# Nanobody mutations against a Leptospira DUF4065 domain-containing protein

Target, the Leptospira DUF4065 domain-containing protein: MELNTQQSYFPYDKQKAIEAVSFFLEQVPEKKLAIITIVKLLYFSEREYLINNGEPLFGEELYSLPFGPVVSKTYDIIKSQEKLEKDVQLRKHFARVENFLILKKEFPISRLSRFELRHLKSIFEKFGHYTVAQLMDYCHDKDLTPEWKDPGNSRIPIYHGDLLRVWKVSNEDIKEIAALGDVYHEIEDFQNLSSVS

Starting nanobody, numbered sequentially along the chain: QVQLVESGGGLVQAGGSLRLSCAASGRTDSIKRNGWFRQAPGKERESVAAIYTLTGGTHYADSVKGRFTISRDNSKNTVYLQMNSLKPEDTAVYYCAATRNVITRSAEDYDYWGQGTQVTVSS

In silico complex, binder last:
């Protein structure tokens, strides 16, 4: 509610998100996945990590779209031919072909922990072989994805606080998760200042 | 792979004080939350207090607010429960517990438990 107006409690970790994209692509023989499948895998990775552990995975901004919830920051990167071509690292490792993303070369894993990789693996085992239609059905099911609200032809933010409440995290724990988010932002600010000084 | 050992229990008169300690050993760097629980004869185990390792935030059962204080000494990997103004109804076996999770929905969510220490408050 107004108690915390931040959509995401945590700063976005682009490096972790891109490592996760590479990880998911590595799990299929063709090294190729629909972009919508990737953003759903990332969404459920973020959601499950947050609602079960109270900790950030990517620090993503989440939205309800007509075809279900998504992560937005990574989606904006991987759906954009221009952004993929402009970034030397992204261009080296990924290519977009129509609505698919292809892994050209394995992106090195450096920021994802072993625990986080096991989490991504379990998400892939559950959802990685769903068709797009099956993913959309899952995302529209009120018991399986209760946080999704039909936005019509627009989008609706999914706030971390509301996501946690819908998944029965206590208000006391939600308060502490938000406070943890403030710690993460302070650490990021300090690291940015220290790296220049 | 975390072991928890309580100490500091005993017999005390109503109105008195006790300080419980919970020493942790093993892979303690993974602990996100410490808690104290208690179980009186014939009753279910109940949460008494909790502390979050990174934020330092604390929570208390209504029955102990203002009388009990949970704290943590990170350098010693030790959690304390300062119990003041003790009442006969505080008589119970006290357990320290720890979890790798910021979130708990029940006592079953705590990963590690001590063996317990008896606190007896006489009238």
């Amino acid at each position: 509610m107004e108690l915390n107006t931040q959509q995401s409690y945590f700063p976005y970790d682009k490096q972790k998100a891109i490592e996760a994209v590479s990880f998911f692509l590595e799990q299929v023989p063709e090294k190729k996945l629909a972009i919508i499948t990737i953003v759903k895998l990332l969404y459920f990775s973020e959601r499950e990590y947050l609602i079960n552990n109270g900790e950030p995975l990517f620090g993503e901004e989440l939205y309800s779209l007509p075809f279900g919830p998504v992560v937005s920051k990574t989606y904006d990167i991987i759906k954009s031919q221009e952004k993929l071509e402009k970034d030397v690292q992204l261009r080296k490792h990924f290519a977009r072909v129509e609505n698919f993303l292809i892994l050209k070369k394995e992106f090195p894993i450096s920021r994802l922990s072993r625990f986080e990789l096991r989490h991504l693996k379990s998400i892939f085992e559950k959802f990685g072989h769903y068709t797009v239609a099956q993913l959309m059905d899952y995302c529209h099911d009120k018991d399986l994805t209760p946080e999704w609200k039909d936005p019509g032809n627009s989008r609706i933010p999914i706030y971390h606080g509301d996501l946690l409440r819908v998944w029965k995290v206590s208000n006391e724990d939600i308060k502490e998760i938000a406070a943890l988010g403030d710690v993460y932002h302070e650490i990021e600010d300090f690291q940015n200042l220290s790296s220049v000084s | 792979q975390v072991q928890l050992v309580e100490s500091g229990g005993g017999l005390v008169q109503a109105g008195g004080s006790l300080r419980l300690s919970c020493a942790a050993s093993g892979r303690t760097d993974s602990i996100k939350r410490n808690g104290w629980f208690r179980q009186a004869p014939g009753k279910e185990r109940e949460s008494v207090a909790a502390i979050y390792t990174l934020t330092g935030g604390t929570h208390y059962a209504d029955s102990v607010k203002g009388r009990f204080t949970i704290s943590r000494d990170n350098s010693k990997n030790t959690v304390y429960l300062q119990m003041n103004s003790l009442k006969p109804e505080d008589t119970a076996v006290y357990y320290c517990a720890a979890t790798r999770n910021v979130i708990t929905r029940s006592a079953e969510d705590y990963d590690y438990w001590g063996q317990g220490t008896q606190v007896t408050v006489s009238s």

All structures and binding effects described here came from prediction rather than measurement.

## CDR1 and CDR2 at the target's acidic surface

Round 1 tried T55I+N101T, which was computed to be strongly unfavorable and was dropped. The binder's Thr55 had hydrogen bonded to the target's Glu176, and its Asn101, in CDR3, to the backbone of the target's Asn52. Isoleucine has no hydroxyl and threonine is shorter than asparagine, so either bond may have suffered, but the variant had no reliable pose to inspect.

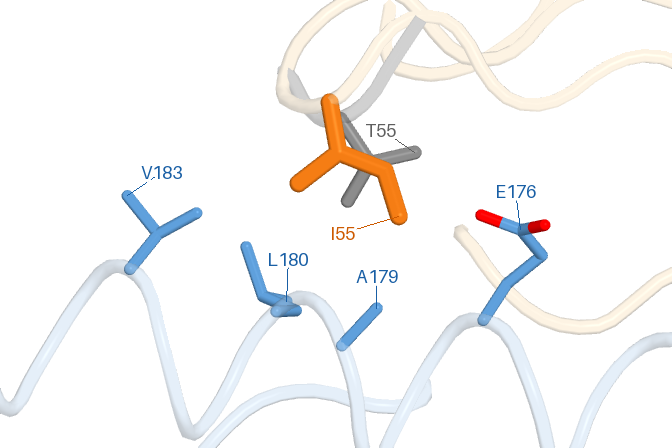
T55I overlaid on the earlier pose, with the old side chain gray, the new one orange and target residues Glu176, Ala179, Leu180 and Val183 blue. The close-ups each come from a single predicted structure, whose polar contacts are dashed; the text follows the consensus of the predictions, so the two can differ.

K32R+L54F, in round 2, was computed to be favorable and became the best design so far. Arg32 kept the lysine's salt bridge to the target's Glu55. Leu54 had touched only the target's Leu180, whereas Phe54 covered Glu176, Ala179, Leu180 and Val183 and made a backbone hydrogen bond to Glu176. A larger ring plausibly suited this mostly nonpolar helix face, although neither mutation was tested alone.

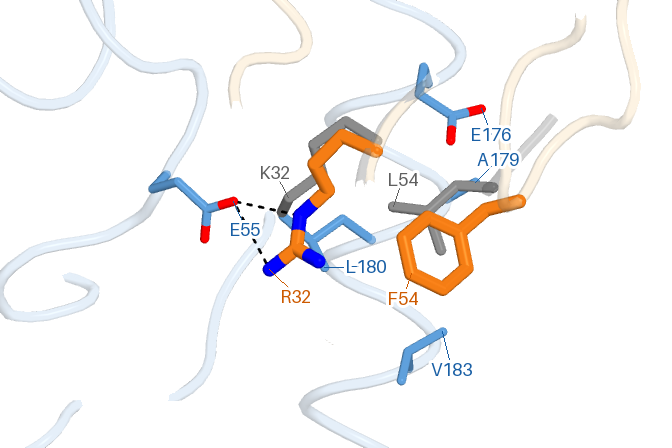
L54F and K32R by target Glu55, Glu176, Ala179, Leu180 and Val183, with the old binder overlaid on the new pose.

In round 3, Y52A+T53S was computed to be unfavorable, so it was not kept. The binder's Tyr52 had lain against the target's Glu172, Asp173 and Glu176 and hydrogen bonded to Asp173; alanine reached only Glu176. Ser53 preserved the threonine's backbone bond to Glu176, making position 52 the likelier cause.

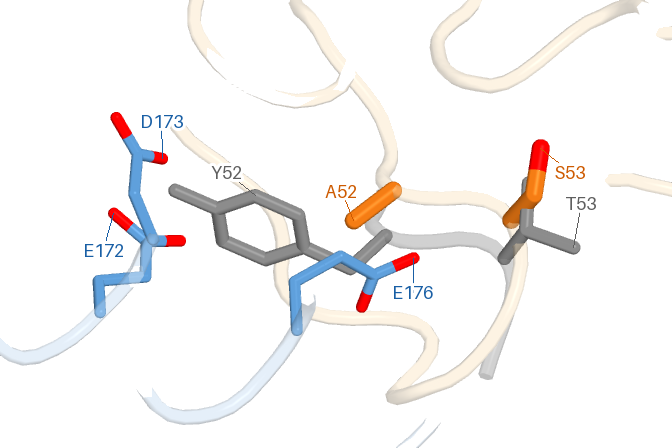
Y52A and T53S beside target Glu172, Asp173 and Glu176.

Round 4 made Y52S alone, a change computed to be strongly unfavorable and also discarded. No convincing pose emerged. Serine retains a hydroxyl, but probably holds it too close to the backbone to reach the target's Asp173.

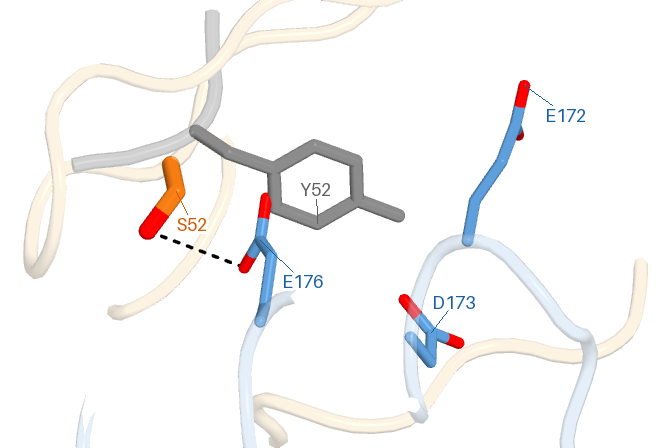
Y52S near target Glu172, Asp173 and Glu176.

## The target's loop edge and neighboring helix

N101Y was computed to be unfavorable in round 5 and was set aside. Tyrosine touched the target's Asn53, Glu55 and Phe115, but gave up the asparagine's hydrogen bond to the Asn52 backbone. That bond apparently mattered more than the added surface.

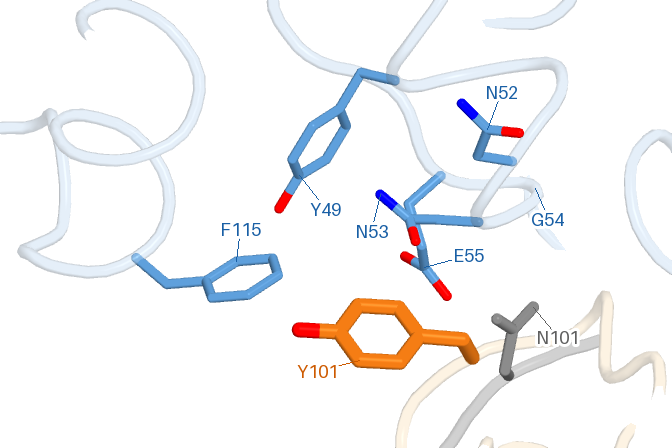
N101Y among target Tyr49, Asn52, Asn53, Glu55 and Phe115.

Round 6 combined Y52R+D109E, and the pair, computed to be favorable, was carried forward. The binder's Arg52 still lay along the target's Glu172 and Glu176, and it replaced the tyrosine's hydrogen bond to Asp173 with a salt bridge. A long, positive side chain is a natural match for three clustered carboxylates. Binder position 109 had no stable target contact before or after, so arginine is the likelier contributor, though it was not isolated.

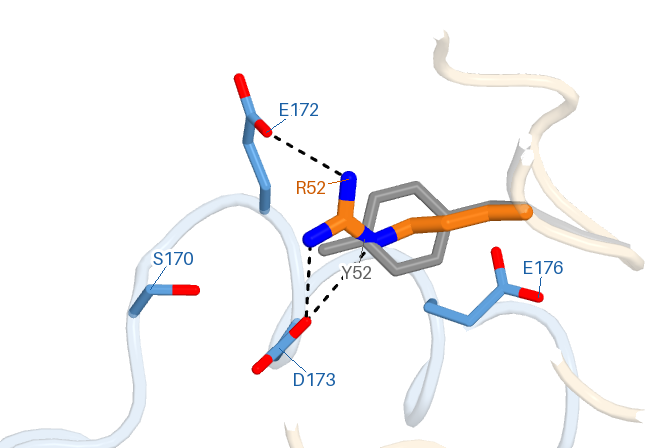
Y52R with target Ser170, Glu172, Asp173 and Glu176.

For round 7, S30R was computed to be about neutral, and the best design so far kept its serine. Ser30 had no lasting contact, and arginine only grazed the target's Glu55. Positive charge merely near an acid seemed to add little.

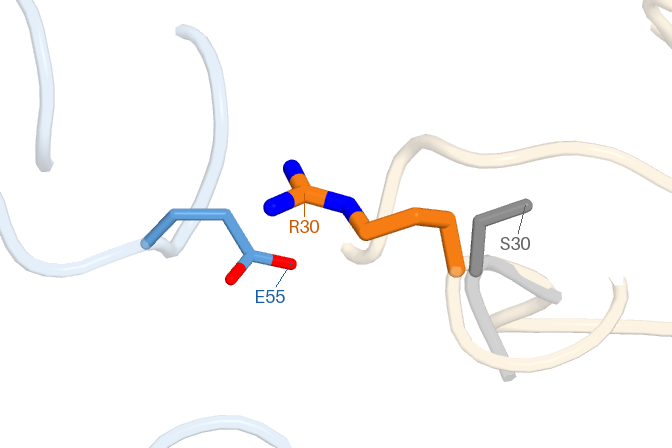
S30R near target Glu55.

R105Y followed in round 8 and was computed to be strongly unfavorable. The binder's Arg105 had been hydrogen bonding to the backbone of the target's Asn52; tyrosine found no stable contact, and the pose moved. Arginine stayed, its flexible reach and multiple donors probably suiting an exposed backbone carbonyl.

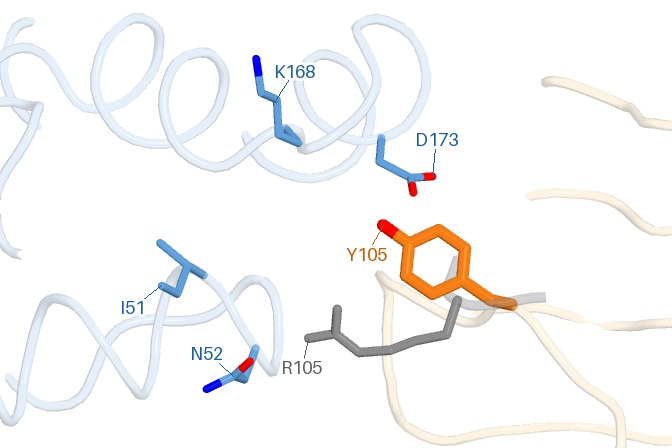
R105Y beside target Ile51, Asn52, Lys168 and Asp173.

Round 9 paired R52K+T55F, which was computed to be strongly unfavorable and went no further. The complex could not be modelled reliably. Lysine keeps the charge but lacks arginine's broad hydrogen-bonding head, while phenylalanine removes the hydroxyl that Thr55 offered the target's Glu176. Either could have been responsible.

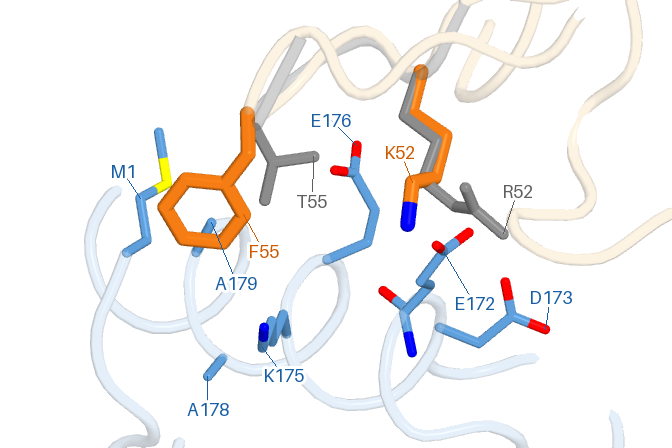
R52K and T55F overlaid on the earlier pose, near target Glu172, Asp173, Lys175 and Glu176.

## CDR3 against the target's Ile51 to Gly54 stretch

In round 10, N101E was computed to be strongly unfavorable, leaving Asn101 in place. No dependable pose was found. Glutamate cannot donate the hydrogen bond that asparagine apparently gave the target's Asn52 backbone, and it brings negative charge to an already acidic site.

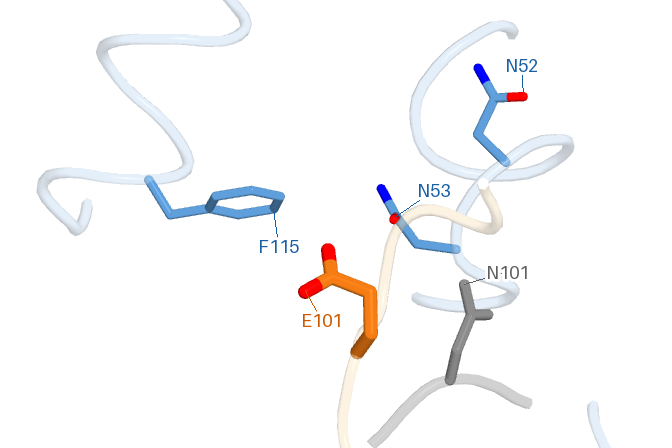
N101E overlaid on the earlier pose, beside target Asn52, Asn53 and Phe115.

I103M, the mutation in round 11, was computed to be unfavorable and was not adopted. Methionine kept the isoleucine's contacts with the target's Asn53, Gly54 and Val169 and added Asn52. However, the binder's neighboring Thr104 lost both hydrogen bonds to Asp173, while its Arg33 gained a salt bridge there. These mixed changes do not clearly explain the result; a compact, branched side chain may simply have fitted better.

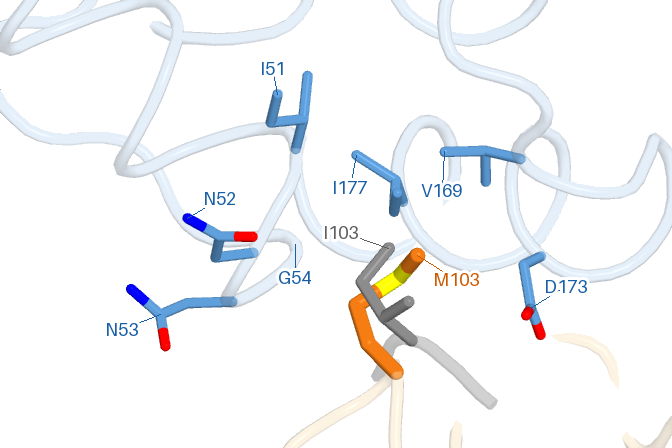
I103M among target Asn52, Asn53, Gly54, Val169, Asp173 and Ile177.

Round 12 tested I103N, computed to be strongly unfavorable, so isoleucine remained. The variant had no trustworthy pose. A polar amide was presumably a poor substitute against the target's Gly54 and Val169. Taken with methionine, this suggests that both greasiness and shape counted here.

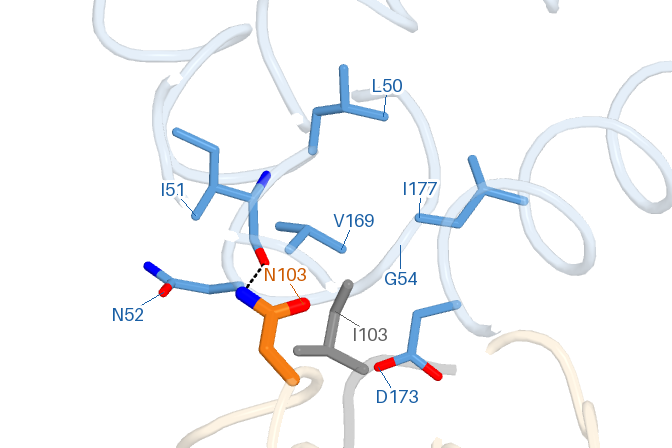
I103N near target Ile51, Asn52, Gly54, Val169 and Ile177.

The round 13 pair, N101S+R105S, was computed to be strongly unfavorable and was abandoned. Both original side chains had hydrogen bonded to the backbone of the target's Asn52, and serines were probably too short to do so. With no reliable pose, their separate effects remained unknown.

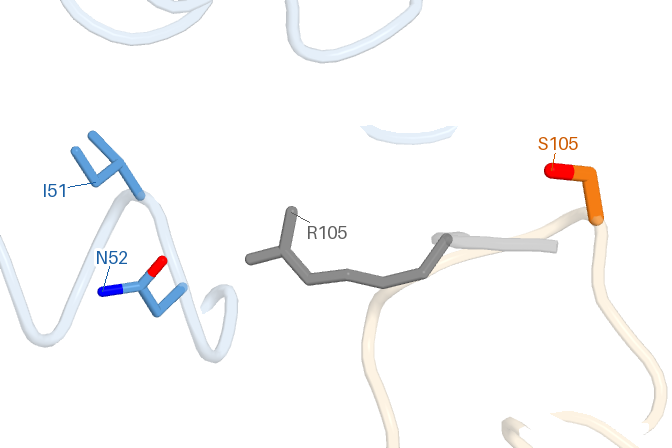
R105S overlaid on the earlier pose, next to target Ile51 and Asn52.

## The target helix from Asp173 to Val183

F54R+T55D came in round 14, was computed to be strongly unfavorable and was rejected. No credible pose resulted. Arginine put a charge where the binder's Phe54 had covered the target's Ala179, Leu180 and Val183, and aspartate put an acid where Thr55 had bonded to Glu176. Both look like mismatches, but the blame cannot be divided.

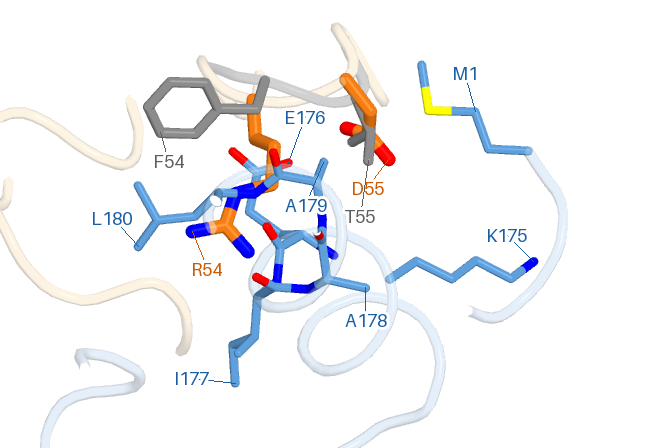
F54R and T55D overlaid on the earlier pose, by target Lys175, Glu176, Ala179 and Leu180.

Round 15 introduced T104P, which was computed to be favorable and joined the best design so far. Thr104 had made backbone and side-chain hydrogen bonds to the target's Asp173, and proline made no persistent contact at all. Meanwhile the binder's Arg33 gained a salt bridge to Asp173. Its Val102 left the target's Glu176 and Ile177, touched Gly54 and formed a backbone-to-backbone bond with Asn53, while its Ile103 lost contact with Val169. Proline may have helped indirectly, by restraining CDR3 in a shape that fitted the target's loop.

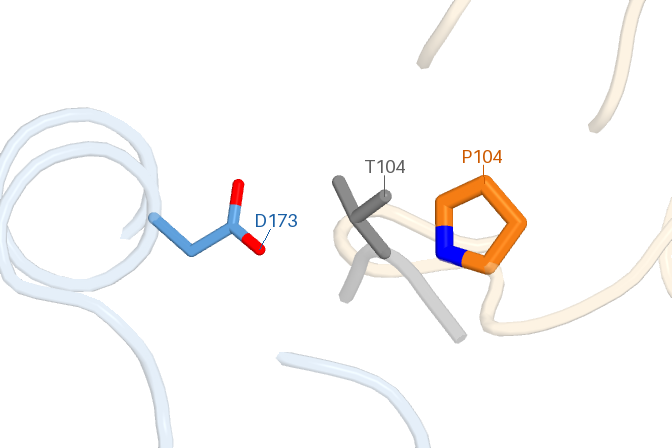
T104P beside target Asp173.

R52T, in round 16, was computed to be strongly unfavorable and was not retained. Threonine hydrogen bonded to the target's Glu176 but lost the Asp173 salt bridge and the Glu172 contact. The binder's Thr53 and Phe54 also lost their backbone bonds to Glu176, and new contacts from its Arg32 and Arg33 evidently did not compensate. As with alanine and serine, a short side chain seemed unable to span the acidic cluster.

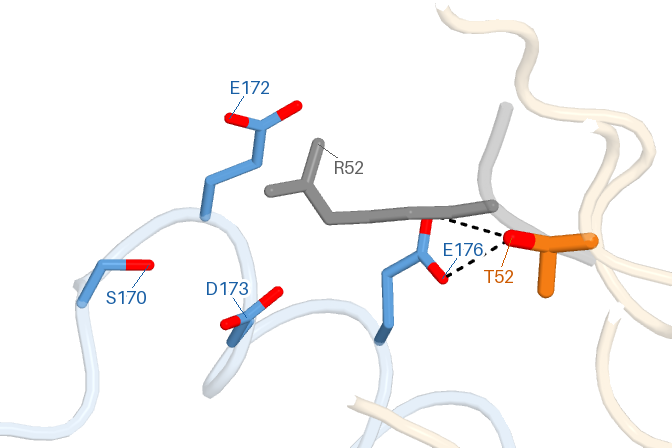
R52T with target Ser170, Glu172, Asp173 and Glu176.

Round 17 made R33Y, and it was computed to be unfavorable, so Arg33 stayed. Tyrosine gave up the salt bridge to the target's Asp173 without finding another steady contact, and the binder's Phe54 lost touch with Ala179. Asp173 appeared to benefit from a second positive partner.

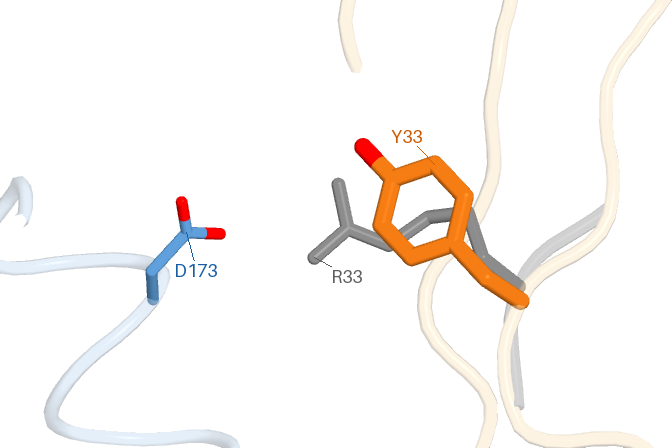
R33Y near target Asp173.

## What the predictions favor at this site

The best design overall carried K32R+Y52R+L54F+T104P+D109E. It was computed to be far more favorable than the starting nanobody, with a confidently predicted interface.

Final sequence: QVQLVESGGGLVQAGGSLRLSCAASGRTDSIRRNGWFRQAPGKERESVAAIRTFTGGTHYADSVKGRFTISRDNSKNTVYLQMNSLKPEDTAVYYCAATRNVIPRSAEEYDYWGQGTQVTVSS

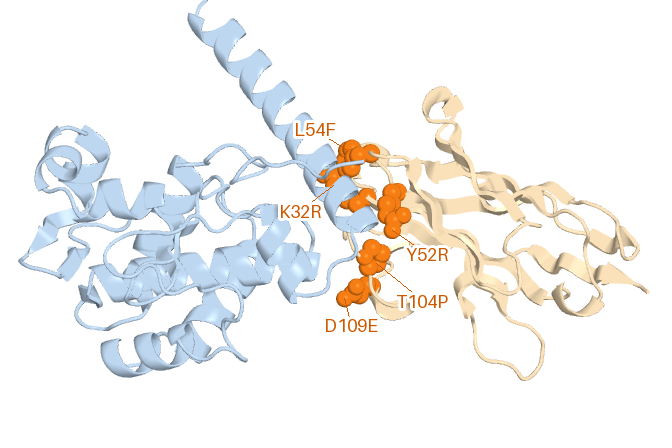
The whole final complex, with the target pale blue, the binder pale orange and side chains that differ from the start as orange spheres.

Along the target's helix, the predictions favored arginines at binder positions 33 and 52, both pairing with Asp173. They also favored a large hydrophobic residue at 54, with phenylalanine covering Ala179, Leu180 and Val183, beside a small hydroxyl-bearing Thr55 that bonded to Glu176. The evidence for 54 and 55 came only from paired mutations. A positive residue at 32 maintained the salt bridge to the target's Glu55.

At the target's Ile51 to Gly54 stretch, the predictions favored backbone recognition: the binder's Asn101 bonded to Asn52, Val102 to Asn53 and, in the final model, Arg105 to Ile51. Binder position 103 did best with branched, nonpolar isoleucine, and 104 with proline despite its lack of direct contact.

The predictions argued against short side chains at binder position 52, an acid or bulky ring at 101, a polar amide or methionine at 103, and tyrosine in place of Arg33 or Arg105. Extra positive charge at the rim, as at position 30, brought no predicted gain.